Mutating a minibinder against a DUF5680 domain-containing protein

The target is a DUF5680 domain-containing protein from Candidatus Levybacteria.

Target sequence: MDKEIDIMNKEELKSFLIKAKREGYASGETTTTKEADGSYSTRYESGDFKFHDNWFGGEPFGGREIVFYKGKPYWMMVYYGVDLTEANLAIPTLRKALSQMPDDFPARGPKIFEDGEFKYENDWQGDIGKFIGEETISKGGKQIYKTNYSGGPVDQRKE

Starting binder, the first baseline: HLSPAEQARSFNRFRRQLRRTLEDAFREHERRHGRRSAPLSYDEAWEEALRAAERFAANPENGLTLEDLLSFLNHHNPYLYGALARRFRRQ

Predicted structure:
Amino acid sequence: MDKEIDIMNKEELKSFLIKAKREGYASGETTTTKEADGSYSTRYESGDFKFHDNWFGGEPFGGREIVFYKGKPYWMMVYYGVDLTEANLAIPTLRKALSQMPDDFPARGPKIFEDGEFKYENDWQGDIGKFIGEETISKGGKQIYKTNYSGGPVDQRKE
Amino acid sequence: HLSPAEQARSFNRFRRQLRRTLEDAFREHERRHGRRSAPLSYDEAWEEALRAAERFAANPENGLTLEDLLSFLNHHNPYLYGALARRFRRQ
């Protein structure tokens, strides 16, 4: 049994994702490109880890984040978000919530964030190593936005 | 038109200019309201980011459209803002 391949170090993964998103995006150590298929990619590396976020659109949007460890696929998250309003009323609140990404679950925004009459909620099961989640935004109690996401280890071997 | 490598350099130039623009905005906000005040709000920072993107896209030599830059901002600005807000709160 190859336990090193099958065992995810959640604290190491968490630290890397925080570094990629906060330091990489903020410091300019990421590389962003526009792909031929119209998607965008942002890449970052540190030590044995590589990060690749690839997405379509601005609003609505969908994409995935992948982490490679020692050159092999290790972890991913997929996501798709839709704003149900004609004027993209939820997007400003979504951006503010994402700016408060929690340290212990560096996937999306916090469990709750209120922005005037808008309310962001993020409900997930599991942890950064394996999870399913849904974030929503409501205005005056009426849901106007939803993103479904899920993630966890990839390329696991079994005996 | 730009190759993938030239586009990457152009996004990187935008990111550097955006960071300087936002840092300047955070400093000016602190100057006006004092260090004990909450830092520049996300909404105010977004307005600065949007203007920066409009200026950058207006120069055809940069080779990126406003649509490209808005897509980039949607993915990067929350984290850039978060990092700057934390730094200026700790001055």
């Amino acid at each position: 049994m190859d336990k090193e391949i099958d065992i995810m170090n959640k604290e190491e993964l968490k630290s890397f994702l925080i570094k990629a998103k906060r330091e990489g995006y903020a410091s300019g150590e990421t590389t962003t490109t526009k792909e031929a298929d119209g998607s965008y990619s942002t890449r970052y590396e540190s030590g044995d880890f590589k990060f690749h976020d690839n997405w379509f659109g601005g609003e609505p949007f969908g994409g995935r984040e992948i982490v490679f460890y020692k050159g092999k696929p290790y972890w991913m998250m997929v996501y798709y978000g839709v704003d149900l309003t004609e004027a993209n009323l939820a997007i400003p609140t979504l951006r503010k919530a994402l700016s408060q990404m929690p340290d212990d679950f560096p996937a999306r925004g916090p469990k709750i964030f209120e922005d005037g009459e808008f309310k962001y909620e993020n409900d997930w099961q599991g942890d950064i190593g394996k999870f399913i989640g849904e974030e929503t935004i409501s205005k005056g109690g009426k849901q106007i936005y939803k993103t479904n996401y899920s993630g966890g280890p990839v390329d696991q071997r079994k005996e | 038109h730009l190759s993938p490598a030239e586009q990457a350099r152009s996004f990187n130039r935008f990111r550097r200019q955006l960071r300087r623009t936002l840092e300047d905005a955070f400093r000016e906000h602190e100057r006006r309201h004092g260090r004990r005040s909450a830092p520049l709000s996300y909404d105010e920072a977004w307005e600065e980011a949007l203007r920066a993107a409009e200026r950058f896209a207006a120069n055809p030599e940069n080779g990126l459209t406003l649509e490209d830059l808005l897509s980039f901002l949607n993915h990067h600005n929350p984290y850039l803002y978060g990092a700057l807000a934390r730094r200026f709160r700790r001055q």

All structures here are computed, and each stated effect on binding comes from a calculated interface score rather than an experiment.

Design 1. The binder mutations R15Q, S71H and H76N leave predicted binding about the same. In helix 1, Q15 keeps a hydrogen bond to target T30 but loses arginine's bonds to the target backbone. In helix 3, H71 lies against target Y40 and G57, giving up serine's hydrogen bonds to W55 and G57. N76 retains target Y25 but loses T42 and W55. Either these contacts are dispensable or the changes offset one another. The baseline stays.

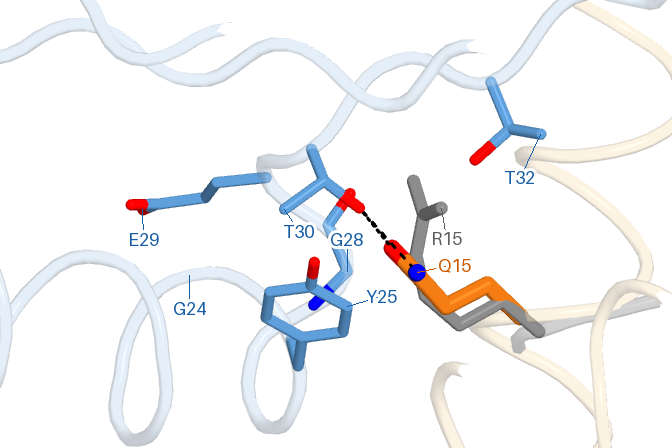
R15Q near target G28 and T30, with the old side chain gray, the new one orange and target residues blue. Only one of the repeated predictions is pictured each time, with dashes for its possible hydrogen bonds; some don't hold up in repeat predictions, and the text doesn't count them.

Design 2. D43Y, E67M and G82A are predicted to weaken binding greatly, and are dropped. No reliable bound structure emerges, so only the old contacts can guide us. In helix 2, D43 forms a salt bridge with target K96, which neutral tyrosine cannot replace. E67 and G82, in helix 3, only graze the target.

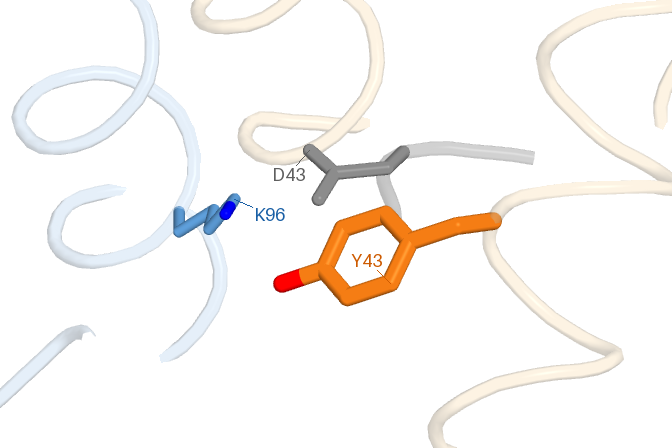
D43Y beside target K96, overlaid on the baseline pose.

Design 3. With A8I, Y42K and S71D, the modelled interaction gets much weaker. I8, in helix 1, gains contact with target T33. However, Y42 in helix 2 lies across target R95, K96 and S99, whereas K42 keeps only K96, plausibly a poor partner for another positive charge. D71 hydrogen-bonds to target Y40 but loses W55 and G57. None is kept.

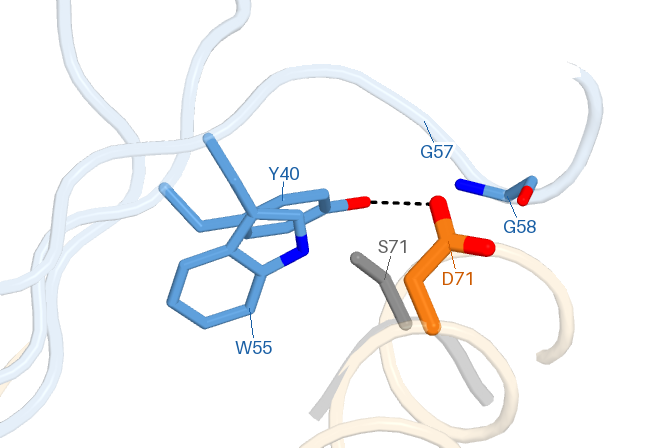
S71D among target Y40, W55, G57 and G58.

Design 4. Y42F with H76N is far inferior by the score and cannot be placed reliably on the target. H76 normally contacts target Y25, T42 and W55, but design 1 tolerates asparagine here. Suspicion therefore falls on Y42F, which removes just a hydroxyl, although the baseline contacts show no particular role for that group.

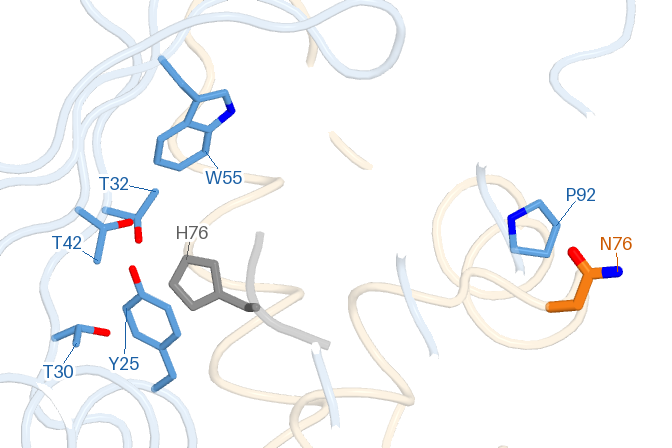
H76N near target Y25, T42 and W55, overlaid on the baseline pose.

Design 5. P4R, F11I and G82F sharply weaken predicted binding, leaving the complex uncertain. In helix 1, P4 only skims target T33, while F11 rests on T32 and Y40, a surface that the smaller, branched isoleucine may cover poorly. Added bulk at binder position 82 could also contribute.

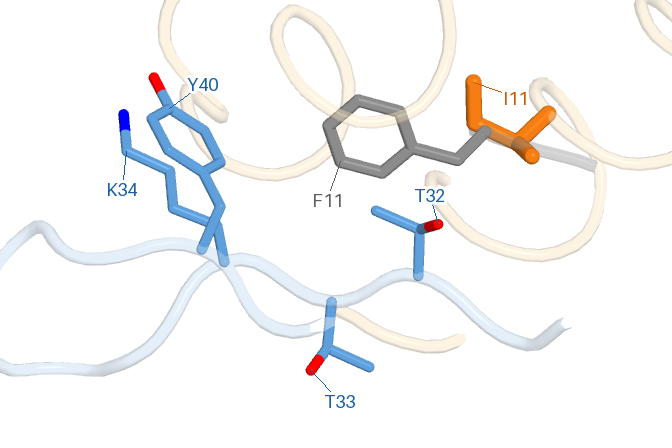
F11I near target T32 and Y40, overlaid on the baseline pose.

Design 6. R15I, E67D and H76A make little difference to the score. I15 loses arginine's hydrogen bonds to target G28 and T30, and A76 keeps only Y25. D67 preserves the negative charge and the faint contact with target Y40. As in design 1, the polar contacts of binder positions 15 and 76 appear dispensable. The starting binder remains the baseline.

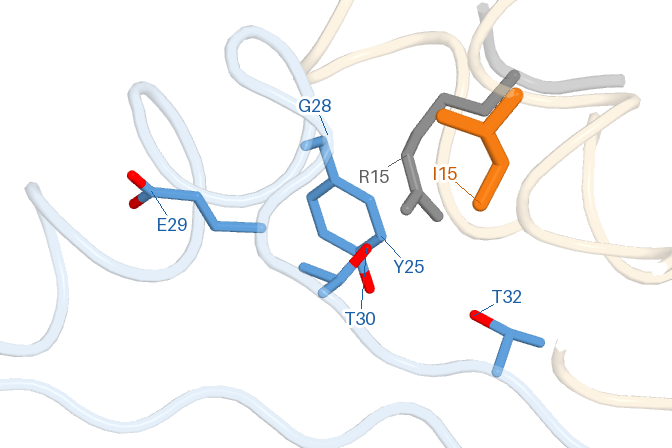
R15I near target Y25, G28, T30 and T32.

Design 7. For A8S and W46Y, the modelled interaction is far weaker, with no dependable binding position. A8 only brushes target T31 to T33, while W46 in helix 2 lies against R95. Tryptophan's broad face suits arginine, and tyrosine offers less surface. Serine may also make helix 1 less stable.

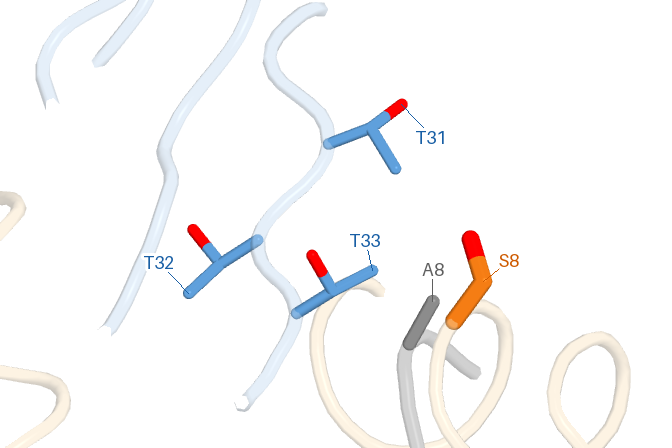
A8S near target T31, T32 and T33, overlaid on the baseline pose.

Design 8. Y42F and E67Q are predicted to weaken binding severely, and their arrangement on the target is unresolved. The ring beside target R95 and K96 again loses its hydroxyl, and position 67 loses its charge. The slight contact between E67 and target Y40 does not explain so large a fall.

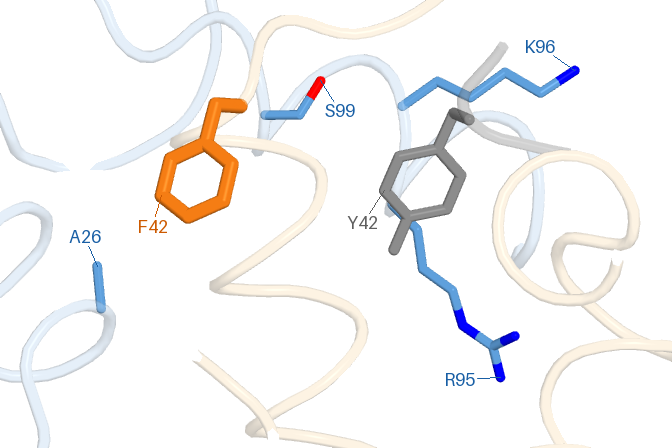
Y42F near target R95, K96 and S99, overlaid on the baseline pose.

Design 9. E67Y with H75K is greatly inferior by the score and gives no trustworthy complex. H75, in helix 3, sits against target D53 and W55 and hydrogen-bonds to target Y79. Lysine might pair with D53, but lacks the compact ring that probably suits this site. E67Y also removes a negative charge, so the cause is uncertain.

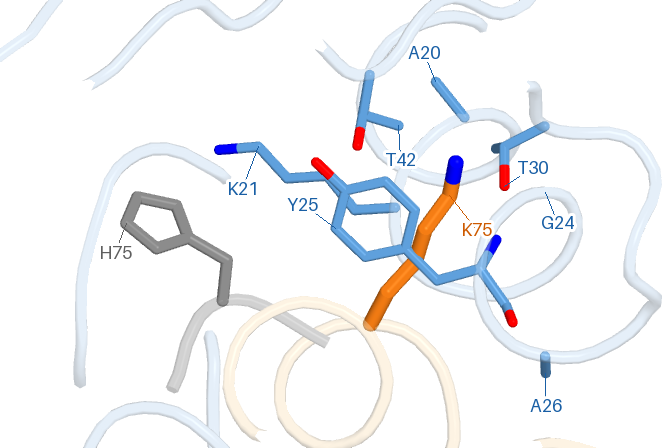
H75K with target K21, Y25 and T42, overlaid on the baseline pose.

Design 10. Under Y42F, E67A and R86M, predicted binding falls steeply and no firm placement is found. R86, in helix 3, is close to target R22, so methionine should relieve repulsion between like charges. Any such benefit is hidden in a design that also alters positions 42 and 67.

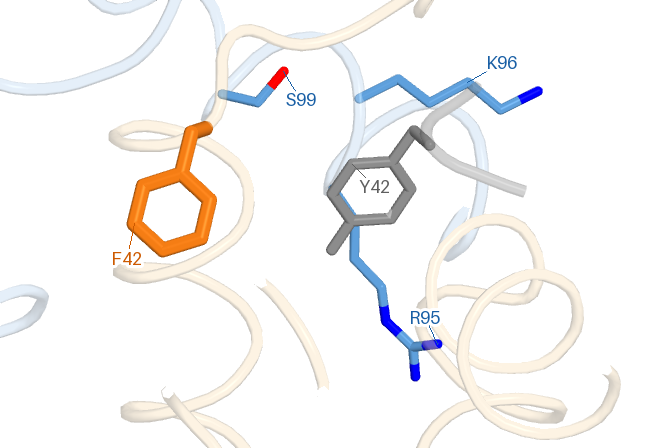
Y42F beside target R95, K96 and S99, overlaid on the baseline pose.

Design 11. N12D, Y42F and H76D make the modelled interaction much weaker, without a credible bound structure. N12, in helix 1, scarcely meets target G28, and D76 would bring a charge beside target Y25 and W55. Y42F is once more a suspect, though it is never tested alone. The baseline is unchanged.

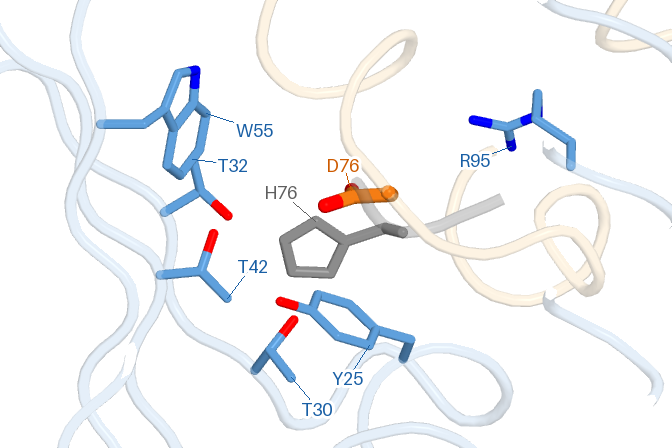
H76D near target Y25, T42 and W55.

Design 12. Q7S, S71H and F72V are predicted to strengthen binding greatly. In helix 1, Q7 only grazes target K34, whereas the shorter S7 sits against it and hydrogen-bonds to its backbone. H71 replaces serine's bonds to target W55 and G57 with one to Y40, and contacts G57 and G58. V72, in helix 3, keeps target T32 and adds Y40. Binder F11 also gains K34, while R15 loses its bond to T30 and Y42 loses S99. Smaller side chains may let the binder settle closer to the target's strands. S71H brings no net gain in design 1, and no single mutation can be credited. All three enter the new baseline.

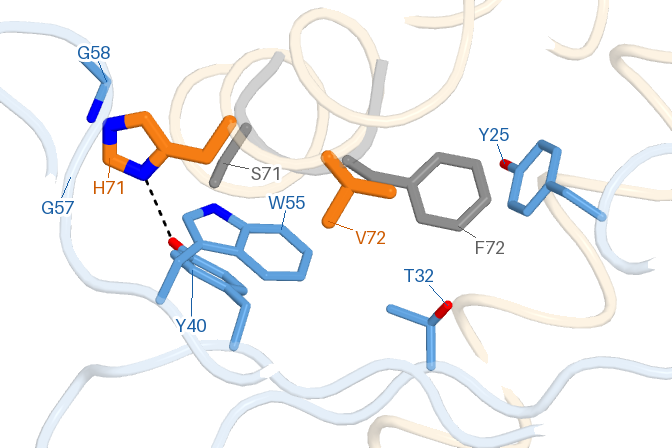
S71H and F72V near target T32, Y40, W55 and G57.

Design 13. With N77G and A83F, both in helix 3, the design is superior by the score. F83 rests on target A26, which alanine hardly reaches, plausibly burying more nonpolar surface. Position 77 has no consistent target contact before or after, so any effect there is probably indirect. Binder V72 gains target Y25, and H75 loses its packing against target Y79. Both mutations join the baseline.

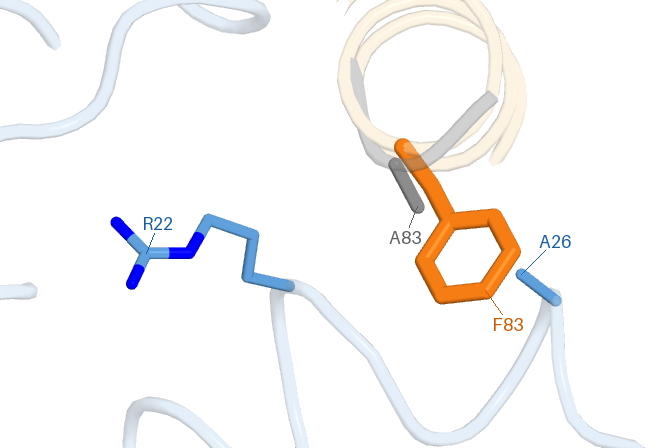
A83F beside target R22 and A26.

Design 14. A8L, F11I and Y42M greatly weaken predicted binding, and the complex cannot be modelled with confidence. Baseline F11 spans target T32, T33, K34 and Y40, while Y42 lies on R95 and K96. Removing both aromatic rings probably costs packing at both patches, and L8 adds bulk beside the strand. The baseline holds.

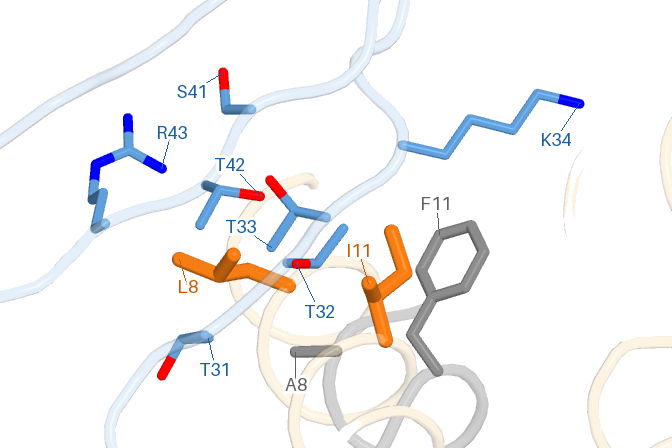
F11I and A8L near target T31 to K34, overlaid on the baseline pose.

Design 15. R15Y, H71W and P78N are inferior by the score and are not kept. Y15 loses arginine's packing on target Y25 and G28. W71 still covers target Y40 and G57 and adds G58, but lacks histidine's hydrogen bond to Y40. N78, in helix 3, keeps proline's target neighbours R95, L98 and S99, though a polar amide may suit leucine less well. A new bond from binder Y42 to R95 evidently does not compensate.

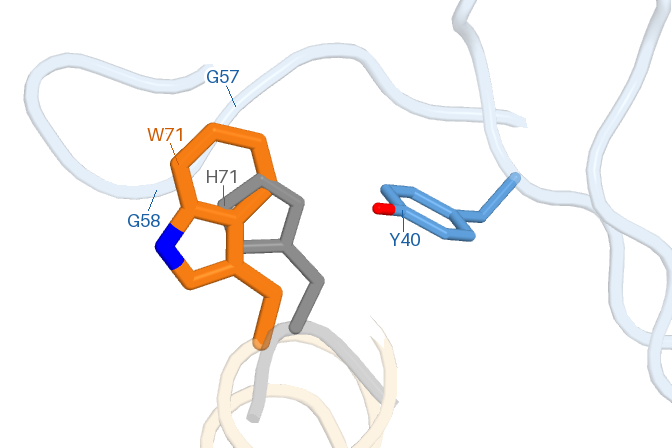
H71W near target Y40, G57 and G58.

Design 16. With D68Q and Y81F, both in helix 3, the modelled interaction gets weaker. Q68 still touches target K34 and Y40, but loses aspartate's salt bridge to K34 and hydrogen bond to Y40. Position 81 only skims target S99 either way, making D68Q the likelier cause. Neither mutation is carried forward.

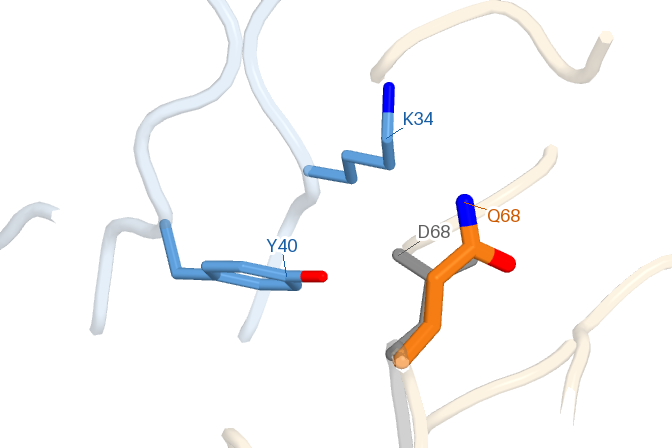
D68Q beside target K34 and Y40.

The best binder is design 13, which carries Q7S, S71H, F72V, N77G and A83F and is far superior to the start by the score.

Final sequence: HLSPAESARSFNRFRRQLRRTLEDAFREHERRHGRRSAPLSYDEAWEEALRAAERFAANPENGLTLEDLLHVLNHHGPYLYGFLARRFRRQ

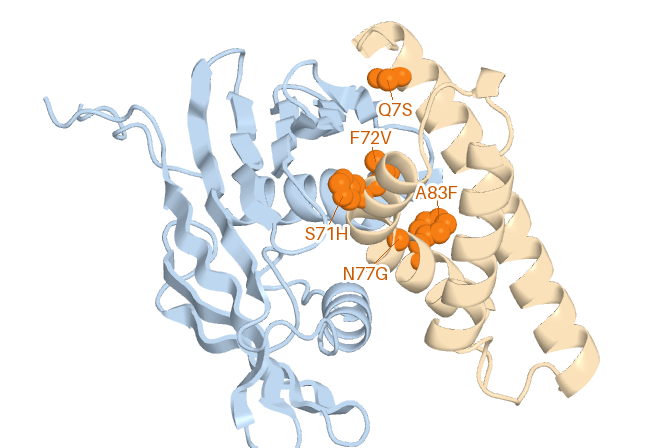
The final complex, with the target pale blue, the binder pale orange and side chains that differ from the start as orange spheres.

What does this target want? Since mutations always come in groups, each preference is an inference. Around target T32, K34 and Y40, the predictions favor a small hydrogen-bonding residue at binder position 7, an aromatic ring at 11, a negative charge at 68, histidine at 71 and a compact hydrophobic residue at 72. Against target R95 and K96, they favor keeping binder Y42, D43 and W46. Binder H75 beside target D53 and W55, and P78 beside L98, also seem worth retaining. Over target A26, they favor F83, introduced together with G77.

Binder positions 15 and 76 appear more tolerant. The predictions argue against replacing Y42, even with phenylalanine, and against removing the salt bridges to target K34 and K96. Changing binder A8 or G82, or neutralizing E67, also warrants caution: every such design is predicted to bind far more weakly, although their sparse contacts do not explain why.